Mutating a nanobody against a bacterial ATPase

Target ATPase (possibly a single domain): MSHVIALMEKEAGLGYRLAGVDVRETPTPGEMGRQAMSLSRDPGVRLVILDEEIFRGLPEALQRTLEESRSPLYVPVPSLPLRKGAPRPEEYVARLIRRAVGYQIRIRR

Starting nanobody: EVQLVESGGGLVQAGESLRLSCAASGSDSFILEMGWYRQPPGKQREGVAAISFDDTTDYAESVKGRFAISKANAKNTVYLQMNSLRPEDTAVYYCKVWKLRADYWGQGTQVTVSS

Predicted complex (target, then binder):
Amino acid sequence: MSHVIALMEKEAGLGYRLAGVDVRETPTPGEMGRQAMSLSRDPGVRLVILDEEIFRGLPEALQRTLEESRSPLYVPVPSLPLRKGAPRPEEYVARLIRRAVGYQIRIRR
Amino acid sequence: EVQLVESGGGLVQAGESLRLSCAASGSDSFILEMGWYRQPPGKQREGVAAISFDDTTDYAESVKGRFAISKANAKNTVYLQMNSLRPEDTAVYYCKVWKLRADYWGQGTQVTVSS
């Protein structure tokens, strides 16, 4: 999905890749911030999924800046469930995208 | 809106040093990267050095080992220390600030290095 990018470390990204999401490996907050900046300038990107643990390592001012963005929408998410009978990766990603798009529509209205 | 105030340019002899400064003001949004570009006479603008919010730096090959970029976060100011200057470093030097959705450029400061 060229309109959806995931920023997370290698292992966390496997489920997203299997679901057809483009994953850019961002093992550190510094790399995540740089990728988030690059993606903000790509008009084809609608949604950026961020590994929450890495996202929380960003400077707080940057966290707020990303949370306020509307295009693209930045959505911090927990790592894919390690402790649950997880749904198939493509199902999890589809639900996540649907929620993010629905959430954005309501907040913008 | 970001306002960029550049200083430190001038005329120097080859082998000497200059330090450029650029102070950014006028916006409360986060600055992701600050840097320097230059335009030599008759040539296209080219990147010189950049420093990211996490202090990662990048340099053009032609200036590595001679130029050093740094910043003072409390002042939203980026510096370029230019050592061992050569006539080919002669250019208009531009400050650039990169925010999430927009770039801002300074008006430029002339650096001239004579033989």

The site is mostly helical. One stretch of the target presents G30, G33, R34, M37, S40 and R41, and another runs from L58 and P59 through L62, T65 and L66 to a loop containing S69 and S71. The nanobody meets them with its three binding loops, CDR1, CDR2 and CDR3. Both chains are numbered sequentially, with no antibody numbering scheme.

All structures and binding outcomes here come from computer modelling, not from measurement. Each variant is compared with its parent, the best design so far, and every mutation is in the nanobody.

1. In CDR1, F30 rests against target P59, A61 and L62, while E33 only grazes target M37. What does F30M+E33V do? Result: The variant is a poorer predicted binder, and the starting design remains the parent. The model cannot place it reliably on the target. Losing the aromatic ring may matter, but the two mutations cannot be separated.

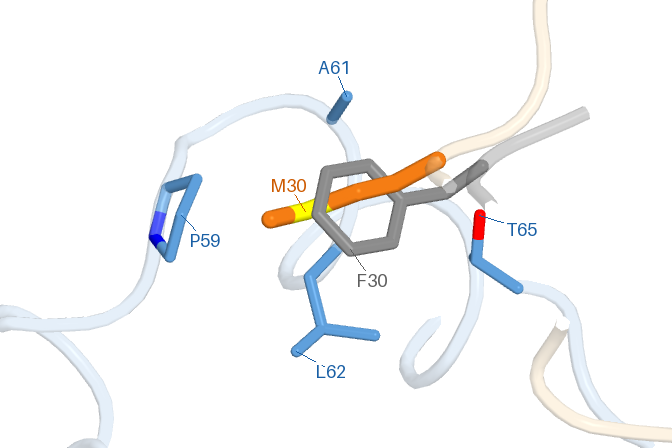
F30M near target P59, A61, L62 and T65, with the old side chain in gray, the new one in orange and target residues in blue. These views use one predicted model apiece and draw its polar contacts as dashes; the text follows the consensus of the predictions, so the two can differ.

2. A102 in CDR3 makes only glancing contact with target R41. How does A102Y fare? Result: It is predicted to be deleterious and is dropped. No dependable binding geometry emerges. Tyrosine may be too large for a position between R101 and D103, both of which contact the target.

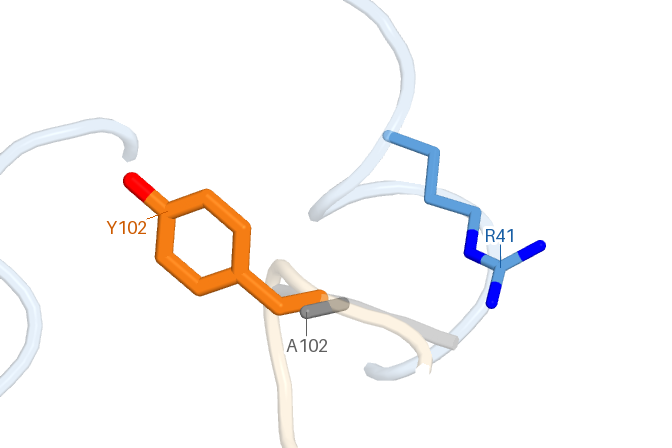
A102Y beside target R41.

3. L100 in CDR3 lies against target S40, T65 and L66, and its backbone hydrogen-bonds to S40 and R41. What follows from L100I? Result: This is a poorer predicted binder, with an uncertain placement, so leucine stays. Isoleucine is equally large and similarly hydrophobic but branches nearer the backbone, which suggests that shape matters here.

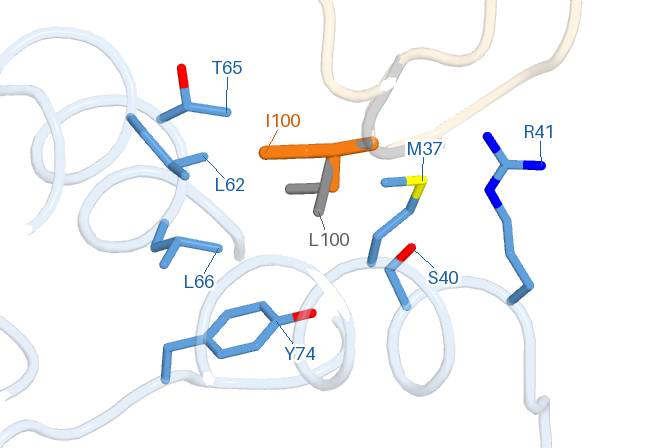
L100I overlaid on the parent's pose, near target S40, R41, T65 and L66.

4. F30 covers the target's P59, A61 and L62, and R101 in CDR3 hydrogen-bonds to the backbone of target S71. What is the effect of F30N+R101M? Result: The pair is predicted to be deleterious and is discarded. The complex is no longer modelled with confidence. Asparagine is a polar replacement at a nonpolar patch, and methionine lacks arginine's hydrogen-bond donors, so either could be responsible.

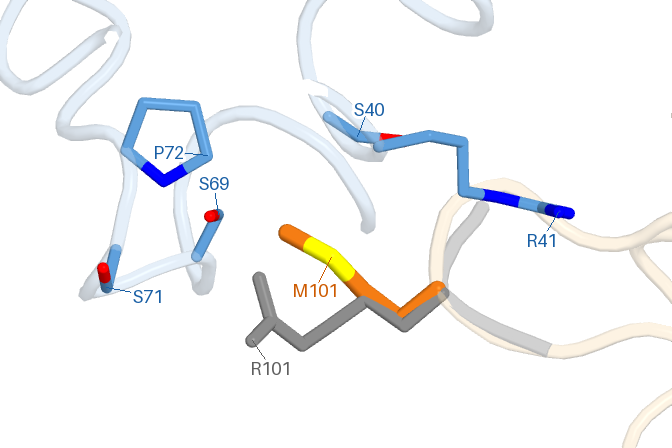
R101M overlaid on the parent's pose, near target S69, S71 and P72.

5. What happens with F30I alone, at the ring that contacts target P59, A61 and L62? Result: The variant is a poorer predicted binder and leaves the parent unchanged. Again there is no trustworthy pose. Hydrophobicity alone appears insufficient, perhaps because the flat ring covers this patch in a way a branched chain cannot.

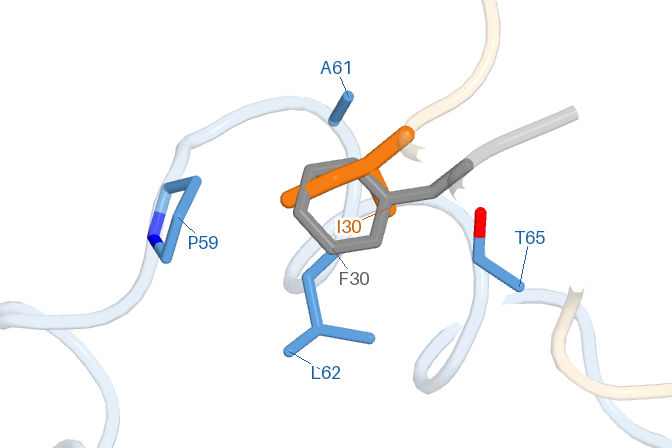
F30I beside target P59, A61, L62 and T65.

6. How does A102Q affect the CDR3 position that brushes target R41? Result: Glutamine is predicted to be deleterious, so alanine is kept. The model settles on no convincing arrangement. With an aromatic and a flexible polar replacement both disfavored, limited room is a plausible explanation.

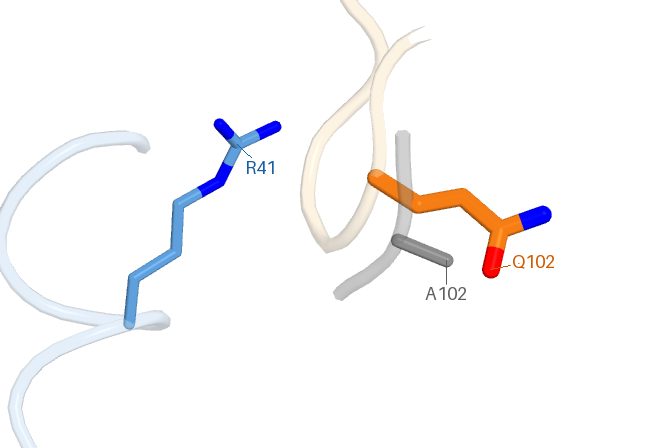
A102Q beside target R41.

7. K99 in CDR3 hydrogen-bonds through its backbone to target R41. What does the charge reversal K99E do? Result: It gives a far better predicted binder, which becomes the parent. E99 keeps the same backbone bond and shows no new salt bridge, so the contacts do not explain the gain. A likely reason is electrostatic: a negative side chain replaces a positive one near the arginine.

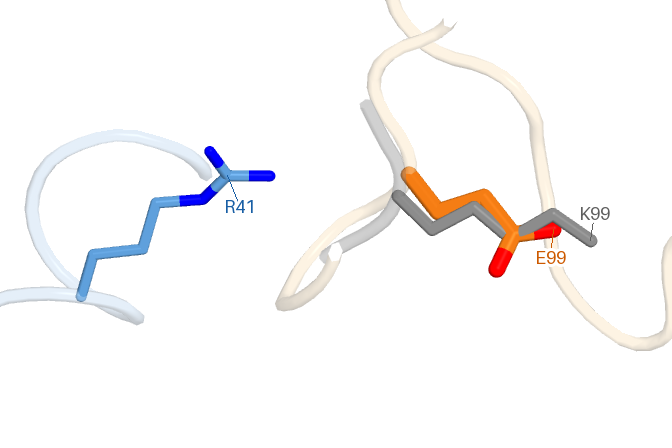
K99E beside target R41.

8. W98 in CDR3 leans on target M37. What comes of W98Y? Result: The mutation is predicted to be strongly deleterious and is not kept. Y98 still meets M37, so the contact partner is unchanged. Tryptophan's broader ring may cover the methionine more fully or support the loop better.

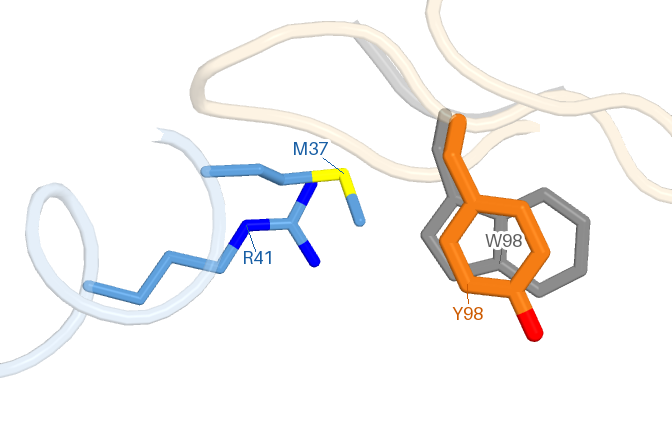
W98Y near target M37 and R41.

9. F30 sits on target P59, A61 and L62, and E99 has its backbone bond to target R41. How does F30W+E99Q compare? Result: It is a far poorer predicted binder, and the K99E parent stands. Its position on the target is unresolved. The larger ring may fit badly, the lost negative charge may be costly, or both.

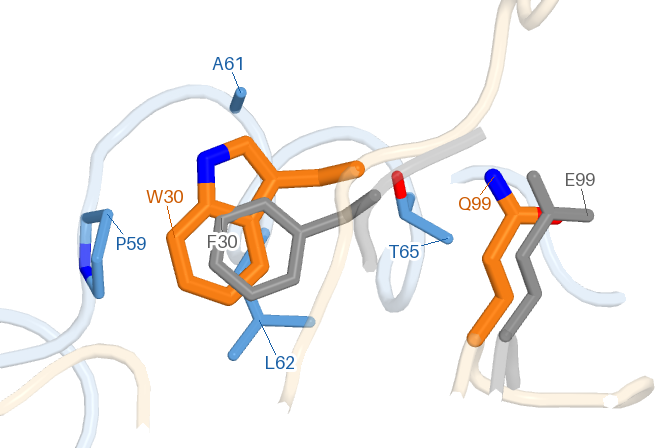
The F30W+E99Q variant, with target P59, A61, L62 and T65 drawn.

10. In the current parent, R101 hydrogen-bonds to target S69. What is the effect of R101H? Result: Histidine is predicted to be beneficial and joins K99E in the new parent. H101 retains the bond to S69, while neighboring L100 gains contact with target Y74 and loses contact with target M37. The shorter side chain may let CDR3 settle more favorably, and shedding positive charge near target R41 could also help.

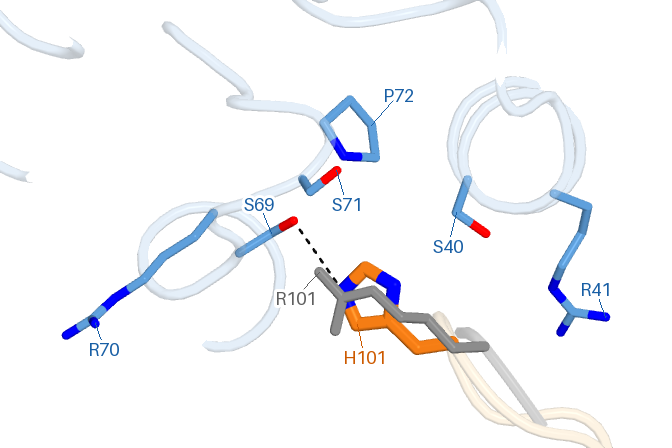
R101H near target S40, R41, S69, S71 and P72.

11. L32 in CDR1 contacts target M37 and L62. L100 contacts target S40, T65, L66 and Y74, with backbone bonds to S40 and R41. What does L32I+L100F do? Result: The combination is a far poorer predicted binder and is set aside. I32 adds target G33 and R34. F100 adds target A36, M37 and L62 but loses Y74 and the backbone bond to S40. Elsewhere, binder S52 gains a hydrogen bond to target R34, and H101 loses its bond to S69. The wider contacts may come at the cost of displacing CDR3, though neither mutation can be singled out.

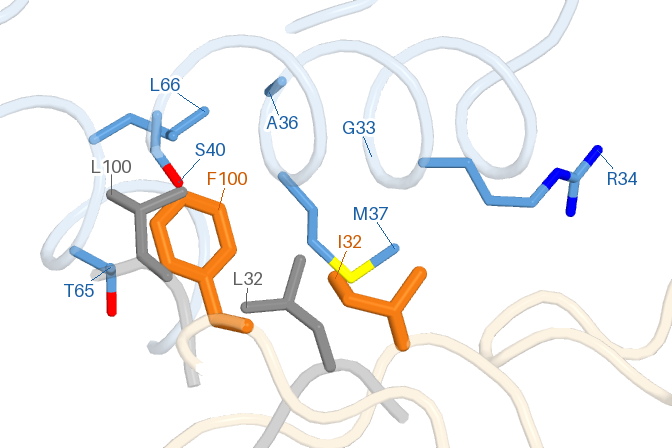
L32I+L100F among target G33, R34, A36, M37, S40, T65 and L66.

12. S52 in CDR2 just reaches target R34. How does S52E fare? Result: It is predicted to be deleterious, and the parent is retained. E52 lies along R34 and forms a salt bridge with it, so the contacts alone would suggest a gain. Binder D54 already pairs with that arginine, and a second carboxylate may bring repulsion and a cost in shedding water.

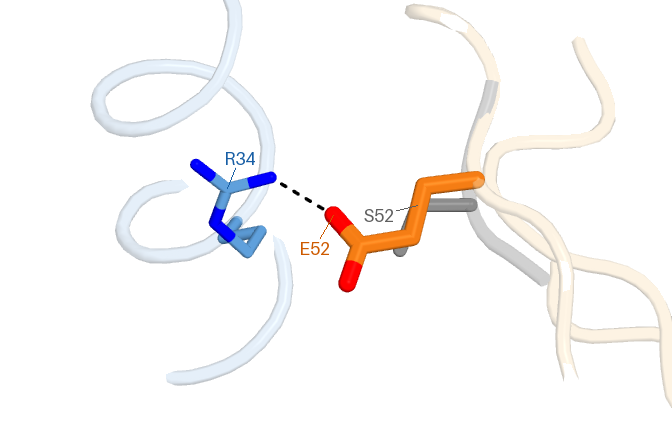
S52E beside target R34.

13. T56 in CDR2 both touches and hydrogen-bonds to target R34. What follows from T56V? Result: The mutation is predicted to be neutral, and the parent does not change. Valine, similar in shape but without the hydroxyl, keeps the packing and loses the hydrogen bond. That bond seems to contribute little overall.

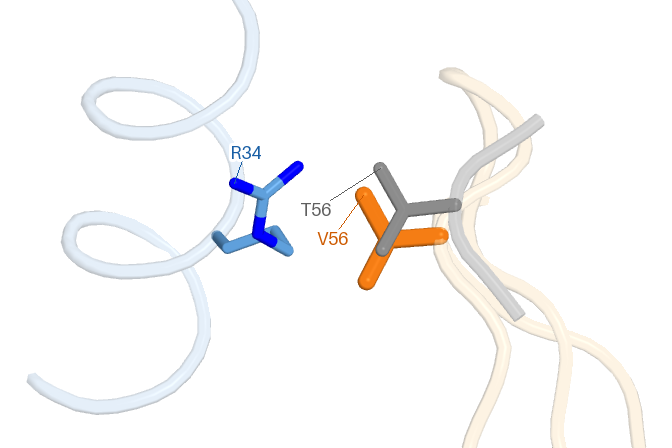
T56V beside target R34.

14. D28 in CDR1 has no consistent contact with the target. What does D28K do? Result: Predicted binding is about the same, and the mutation is not adopted. K28 also stays clear of the target, which probably explains why reversing this charge matters so little.

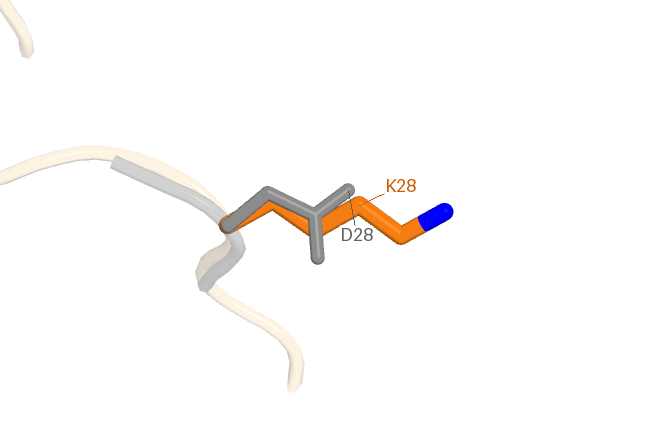
D28K, with no target residue close enough to draw.

15. S29 in CDR1 skims target T65. What is the effect of S29T? Result: This variant is predicted to be neutral and does not replace the parent. T29 makes the same marginal contact, so its extra methyl group apparently finds little to engage.

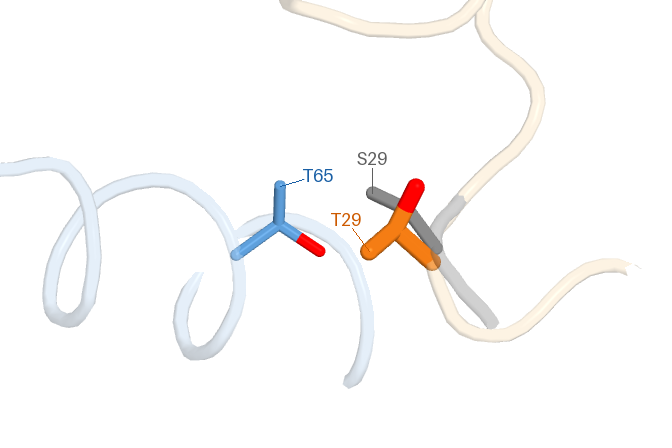
S29T beside target T65.

16. S52 scarcely contacts target R34, while T56 packs against it and forms a hydrogen bond. How does S52W+T56V compare? Result: The variant is a better predicted binder, and both mutations pass into the new parent. W52 lies against target R34 and M37, and V56 still contacts R34. Since T56V alone is neutral, tryptophan probably supplies the gain, although it is not tested alone. Unlike glutamate, its ring can cover both arginine and methionine without adding charge beside binder D54.

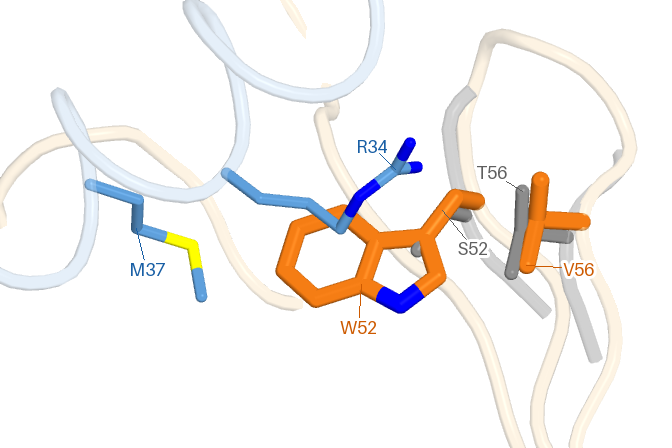
S52W+T56V near target R34 and M37.

17. D54 in CDR2 touches target G30 and forms a salt bridge with target R34, and E99 bonds through its backbone to target R41. What comes of D54K+E99Q? Result: The pair is predicted to be strongly deleterious, and the parent holds. No reliable complex is obtained. Both mutations remove a negative charge near a target arginine, and lysine may also repel R34, but their separate effects are unknown.

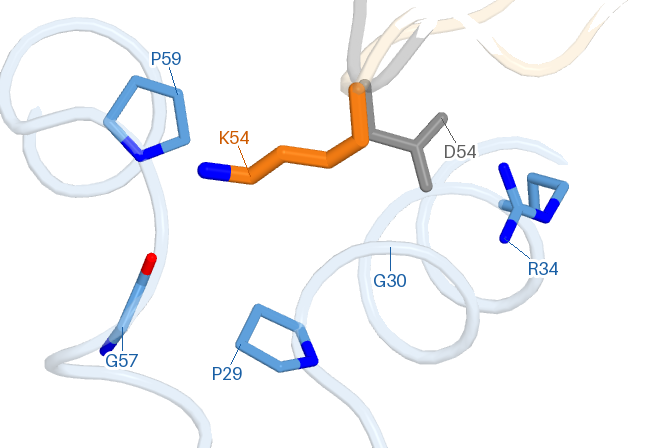
D54K overlaid on the parent's pose, near target P29, G30, R34, G57 and P59.

The best design overall carries S52W+T56V+K99E+R101H. It is a far better predicted binder than the starting nanobody, and its interface is modelled with confidence.

Final nanobody: EVQLVESGGGLVQAGESLRLSCAASGSDSFILEMGWYRQPPGKQREGVAAIWFDDVTDYAESVKGRFAISKANAKNTVYLQMNSLRPEDTAVYYCKVWELHADYWGQGTQVTVSS

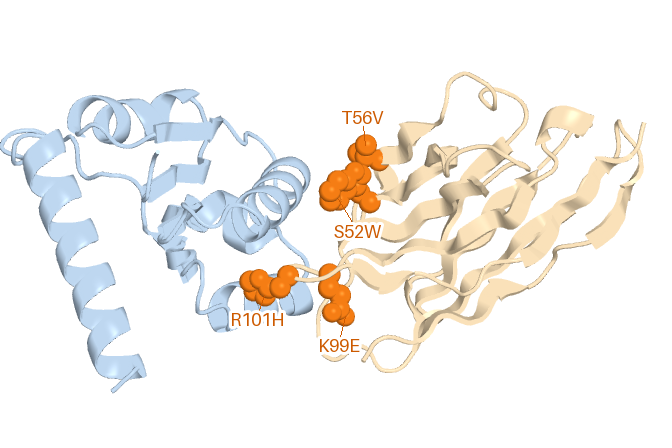
The final complex, with the target in pale blue, the nanobody in pale orange and the side chains that differ from the start as orange spheres.

Against this target, the predictions favor well-fitted hydrophobic side chains accompanied by acids near the two arginines. Binder F30 covers target P59, A61 and L62, and binder F53, never varied, covers target G30, G33, L58, P59 and L62. Target M37 is met by binder L32, W52 and W98. Binder L100 fits against target S40, T65, L66 and Y74 while its backbone bonds to S40 and R41.

For charge, the predictions favor binder D54 paired with target R34, and binder D103 paired with target R41, with glutamate nearby at binder position 99. Histidine is preferred to arginine at 101, and alanine to larger residues at 102. Binder positions 28, 29 and 56 tolerate the substitutions tried.

The changes to avoid, on these predictions, are replacing binder F30, W98 or L100 even with similar residues, enlarging A102, returning lysine to position 99, and placing another acid beside target R34 at binder position 52.